Engineer: The target is a bacterial HD-GYP domain-containing protein: MGYPRGLKGQEIPLAARIFAVVDVYDALTSDRPYRKAWPKEKALAYLQEQGGKQLDPEVVAAFLRLIQEASEP

The starting nanobody, numbered sequentially, is: QVQLQESGGGLVQAGGSLRLSCAASGSVSDIDLVTWYRQAPGKQREWVATMFYSGSLRYASSVEGRFTLSRDNAKNTVYLQMNSLKPEDTAVYYCNLPWDGDEYWGQGTQVTVSS

Every structure and binding outcome here is computed, not measured.

The first mutant is F52Y/Y53F/S56F, in CDR2. Binder F52 touches target A20, V24, Q54 and L55; binder Y53 meets target D23 and A27; binder S56 grazes target F19. Is it predicted to gain or lose affinity?

Analyst: It gains predicted affinity and becomes the parent sequence. Y52 hydrogen-bonds to target Q54, F53 adds target V24, L28 and R32, and F56 covers target A16 and F19. Added hydrogen bonding and nonpolar burial may both help, but the edits can't be credited separately.

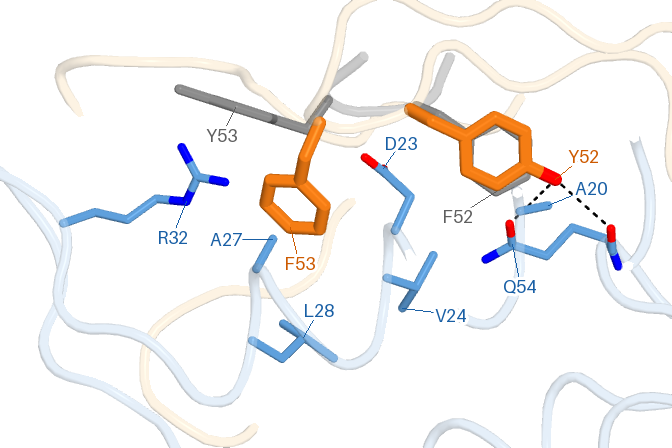
F52Y and Y53F, with old side chains gray, new ones orange, and target residues, including V24 and Q54, blue. In every panel, a dashed line is a polar contact in that particular model; only those that persist from model to model count as bonds in the text.

Engineer: In T35D/R58S/E103D, binder T35 skims target Q54, binder R58 bonds to Q54's backbone, and binder E103 touches target Y46 near E49. How does modelled binding shift?

Analyst: Sharply downward in the prediction. No reliable pose emerges, so the cause is unclear.

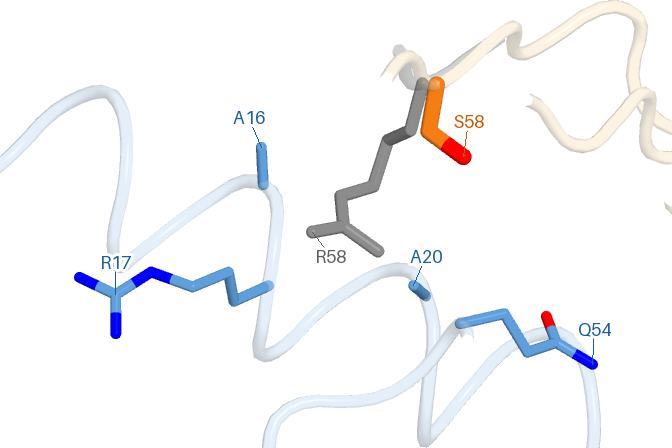
R58S laid onto the parent's pose, near target R17 and Q54.

Engineer: Binder Y52 rests on target A20 and V24 and hydrogen-bonds to Q54. Would Y52L be expected to raise or lower binding?

Analyst: Lower it, most likely. Leucine keeps only target A20, and binder F56 loses target A16. Leucine has no hydroxyl and probably fills the site less well.

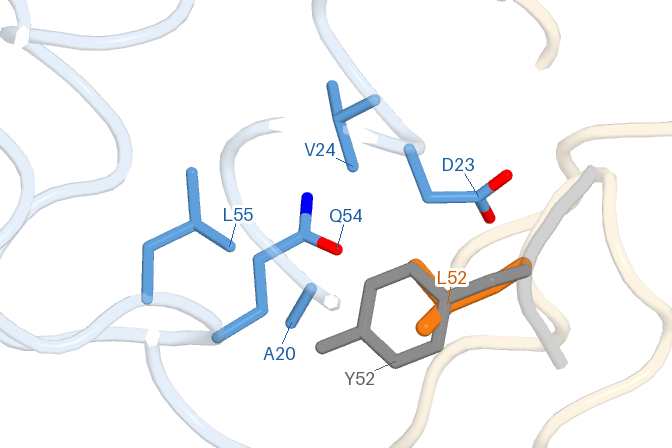
Y52L beside target A20, V24 and Q54.

Engineer: Binder F56 covers target A16 and F19. Does F56A reduce the modelled hold?

Analyst: Yes, the predicted hold is reduced, with no dependable pose. Lost nonpolar contact is only a tentative explanation.

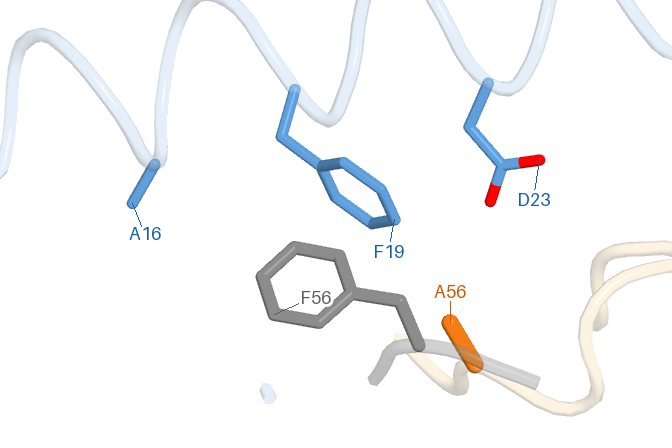
F56A beside target A16 and F19.

Engineer: In CDR3, binder P98 touches target L28 and W38. Would you expect P98L to destabilise the complex?

Analyst: No, it is likely stabilised, and this becomes the parent sequence. Leucine reaches target Y46, plausibly a good partner for a longer nonpolar side chain. Other contacts rearrange too: binder D32 gains target Y34, while binder Y37 loses its bond to target Q50.

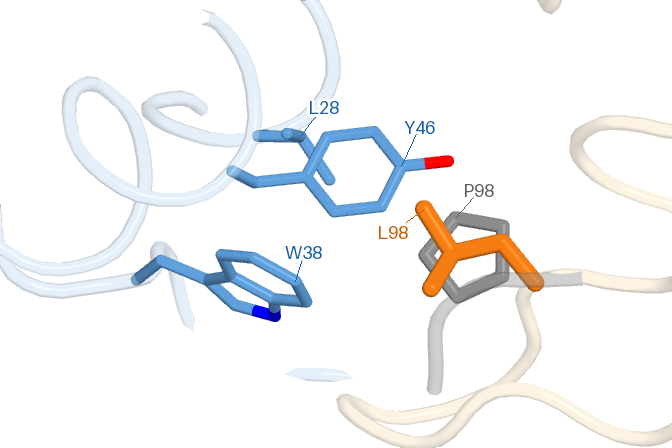
P98L among target L28, W38 and Y46.

Engineer: Binder G101 only brushes target R35, W38 and K42. Is G101T expected to gain or lose affinity?

Analyst: It gains predicted affinity and joins the parent sequence. Threonine itself makes little contact, but binder D100 gains a backbone hydrogen bond to target W38. Replacing flexible glycine may steady the loop.

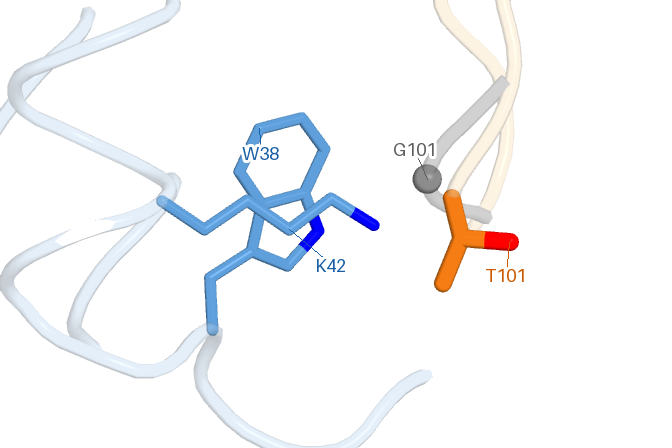
G101T near target W38 and K42.

Engineer: Now D32Y/L33F/Y52M. Binder D32 forms a salt bridge with target R32, binder L33 touches target V24 and Y46, and binder Y52 bonds to target Q54. Does computed binding shift?

Analyst: Predicted binding falls steeply, leaving no trustworthy pose. The mutant removes an acid and a hydroxyl and adds bulk at binder position 33; any of these could be responsible.

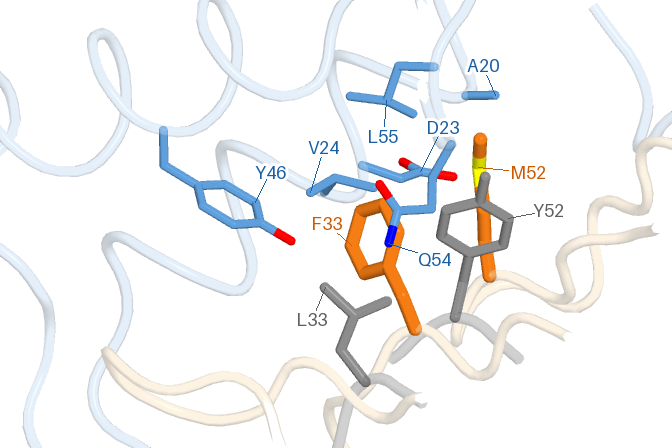
Y52M and L33F near target V24, Y46 and Q54.

Engineer: Would F56L, replacing the binder's ring against target A16 and F19, raise or lower predicted binding?

Analyst: Neither; it likely stays about the same, so F56 remains. Leucine touches target F19 and A20, suggesting the ring is dispensable.

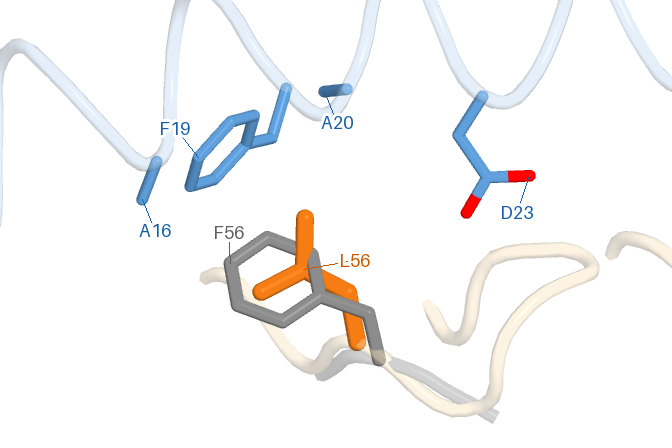
F56L beside target A16, F19 and A20.

Engineer: Binder T35 touches target Q54, binder T50 grazes it, and binder Y52 hydrogen-bonds to it. Is T35K/T50M/Y52F expected to reduce the hold?

Analyst: Yes, the predicted hold is greatly reduced, with no credible pose. Lost hydrogen bonding or crowding around target Q54 could explain it, but no edit is isolated.

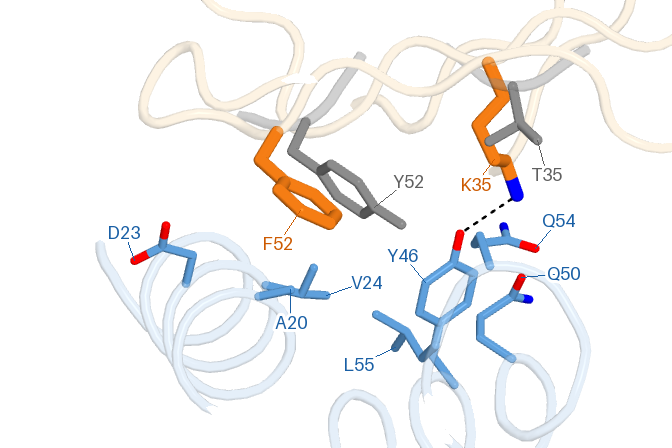
Y52F and T35K near target Q50 and Q54.

Engineer: Besides bonding to target Q54, binder Y52 lies against target A20, V24 and L55. Would you expect Y52S to destabilise the complex?

Analyst: Yes, severely, in the prediction. Serine bonds to target D23 instead, and binder F53 loses its backbone bond there. A hydroxyl without the ring apparently can't cover the nonpolar patch or reach target Q54.

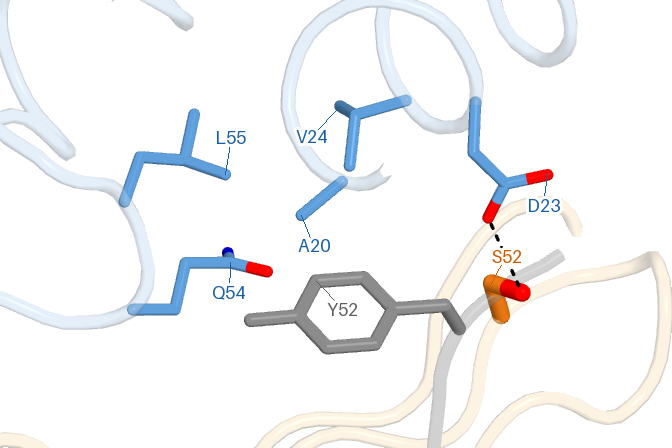
Y52S near target D23, V24 and Q54.

Engineer: Does F56S, again at the binder's contact with target A16 and F19, gain or lose modelled affinity?

Analyst: Neither; predicted affinity is about unchanged, and F56 stays. Serine merely brushes target D23, so this parent seems not to need bulk here. Alanine's decline came in an earlier parent, and the contacts don't explain the difference.

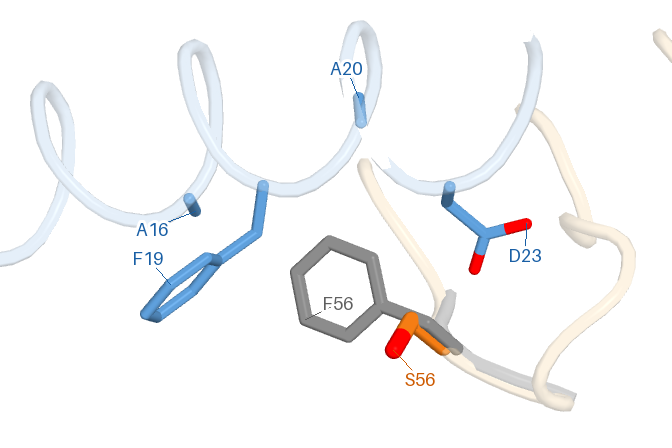
F56S near target F19 and D23.

Engineer: Binder T101 skims target W38 and K42. How is binding expected to shift with T101Y?

Analyst: Predicted binding hardly shifts, so T101 stays. Tyrosine lies against target R35, W38 and K42 and bonds to K36's backbone, without evident benefit. That fits loop shape mattering more here than side-chain contact.

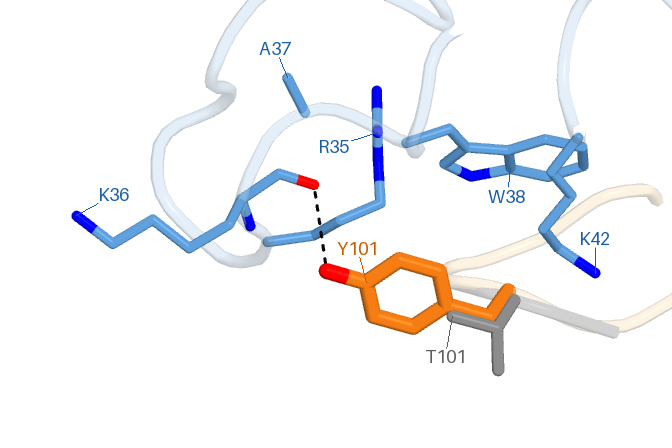
T101Y beside target R35, K36, W38 and K42.

Engineer: Would Y52R, replacing the binder's tyrosine against target A20, V24, Q54 and L55, be expected to raise or lower binding?

Analyst: Lower it greatly, most likely. The pose moves, and arginine forms a salt bridge with target D23 but approaches the positive target R32. The bridge apparently can't replace tyrosine's packing and hydrogen bonds.

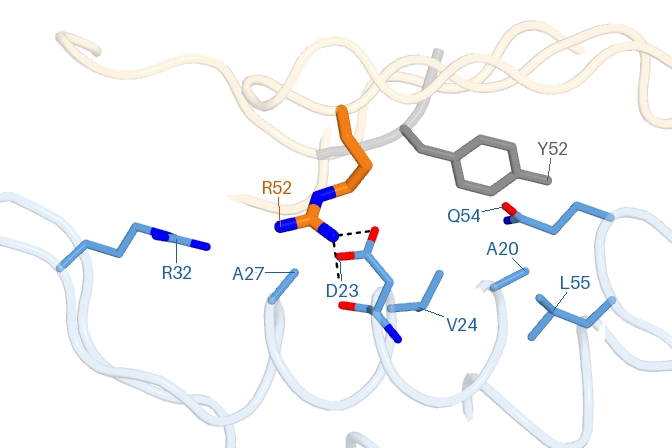
Y52R near target D23, A27 and R32.

Engineer: In S29R/S54M/F56Y, binder S29 touches target Y34, binder S54 hydrogen-bonds to target D23, and binder F56 covers target A16 and F19. Is the predicted hold reduced?

Analyst: Yes, the modelled hold is much weaker. R29 keeps target Y34, Y56 keeps only target A16, and M54 retains the backbone bond to target D23 but not the side-chain one. That loss is a suspect, though the edits aren't separated.

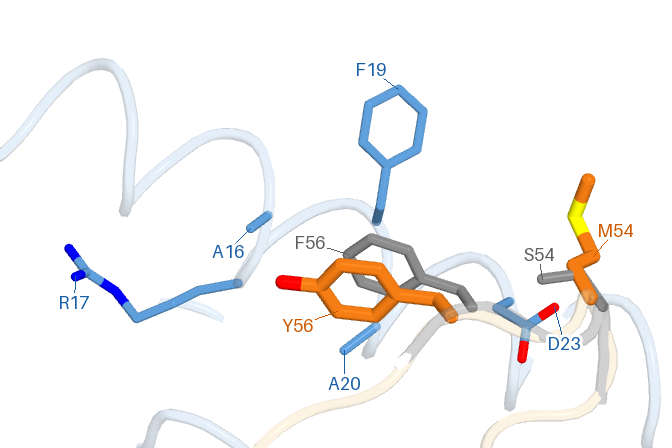
F56Y and S54M near target A16, F19 and D23.

Engineer: Binder D30, in CDR1, has only glancing contact with target Y34. Would you expect D30W to destabilise the complex?

Analyst: No, stability likely stays about the same, and D30 remains. Tryptophan settles against target Y34, but this contact may be too peripheral to matter.

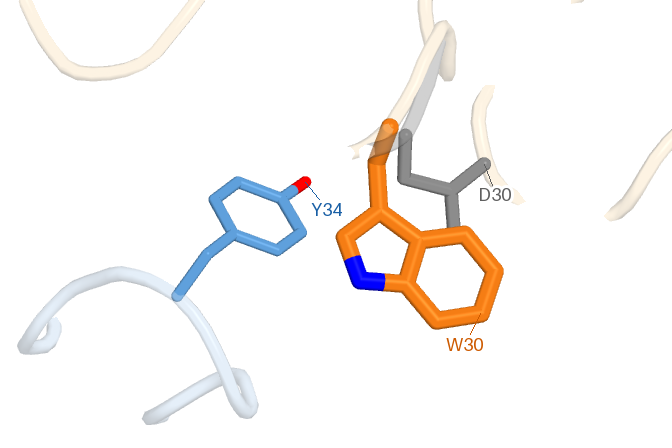
D30W beside target Y34.

Engineer: Binder D32 pairs with target R32. Does D32E gain or lose computed affinity?

Analyst: Neither, by prediction, so D32 stays. Glutamate preserves the salt bridge and also touches and hydrogen-bonds to target Y34. Either acid seems adequate.

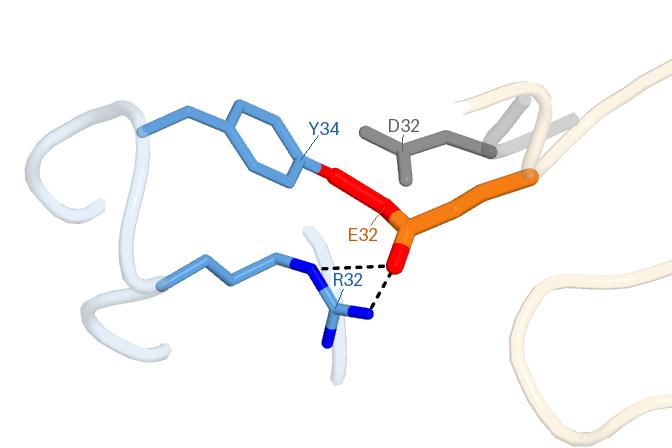
D32E beside target R32 and Y34.

Engineer: Binder F53 spans target V24, A27 and L28, with its backbone bonded to D23. How does predicted binding shift with F53I?

Analyst: Far downward, in the model. Isoleucine touches only target A27 and R32, and binder positions 53 and 54 lose their backbone bonds to target D23. The flat ring probably both covers the helix and seats the loop.

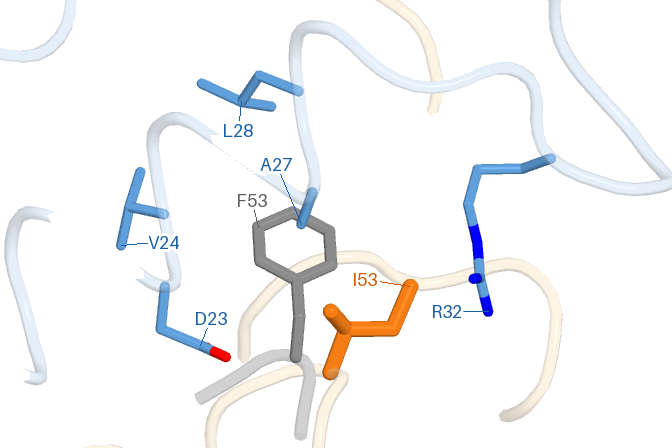
F53I near target V24, A27, L28 and R32.

Engineer: Binder S54 bonds to target D23 through backbone and side chain. Would S54N raise or lower predicted binding?

Analyst: Lower it sharply, most likely. Asparagine makes no lasting target contact, and binder Y52 and F56 lose target L55 and F19 respectively. Serine's short reach seems to suit the acid in a way this larger polar residue doesn't.

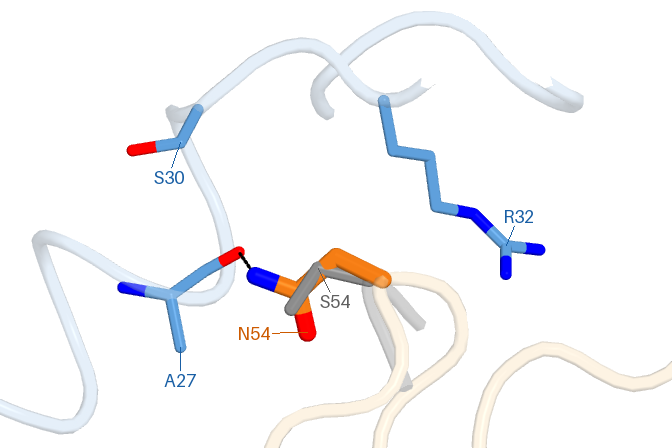
S54N with the parent laid onto the new pose, near target A27, S30 and R32.

Engineer: Which design is best overall?

Analyst: F52Y/Y53F/S56F/P98L/G101T, predicted to bind far better than the start, with a confidently modelled interface: QVQLQESGGGLVQAGGSLRLSCAASGSVSDIDLVTWYRQAPGKQREWVATMYFSGFLRYASSVEGRFTLSRDNAKNTVYLQMNSLKPEDTAVYYCNLLWDTDEYWGQGTQVTVSS

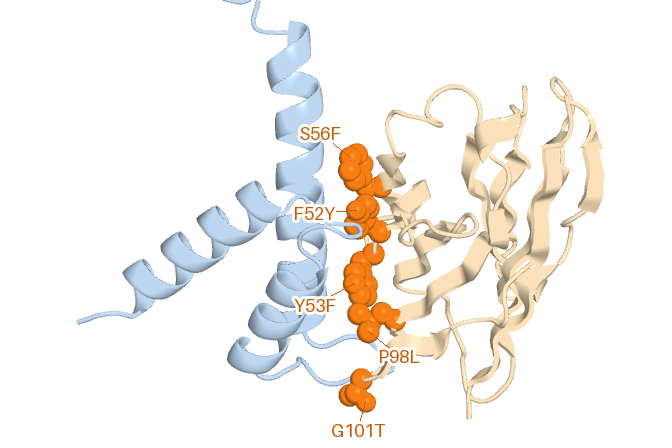
The final complex, target pale blue and binder pale orange, with side chains changed from the start as orange spheres.

Engineer: What does this target want from a binder?

Analyst: The predictions favor a precisely fitted CDR2. That means tyrosine at binder position 52, covering target A20, V24 and L55 while bonding to Q54; a ring at binder 53, over target V24, A27 and L28; and serine at binder 54, bonding to target D23.

In the binder's CDR3, they favor leucine at 98, against target W38 and Y46, and threonine or tyrosine over glycine at 101. Either acid at binder 32 pairs with target R32. Binder positions 30 and 56 look more tolerant, although alanine at 56 fares worse in an earlier parent.

They argue against shrinking or charging binder Y52, swapping binder F53's ring for a branched chain, or enlarging binder S54. Extra contacts at the edges don't by themselves improve predicted binding.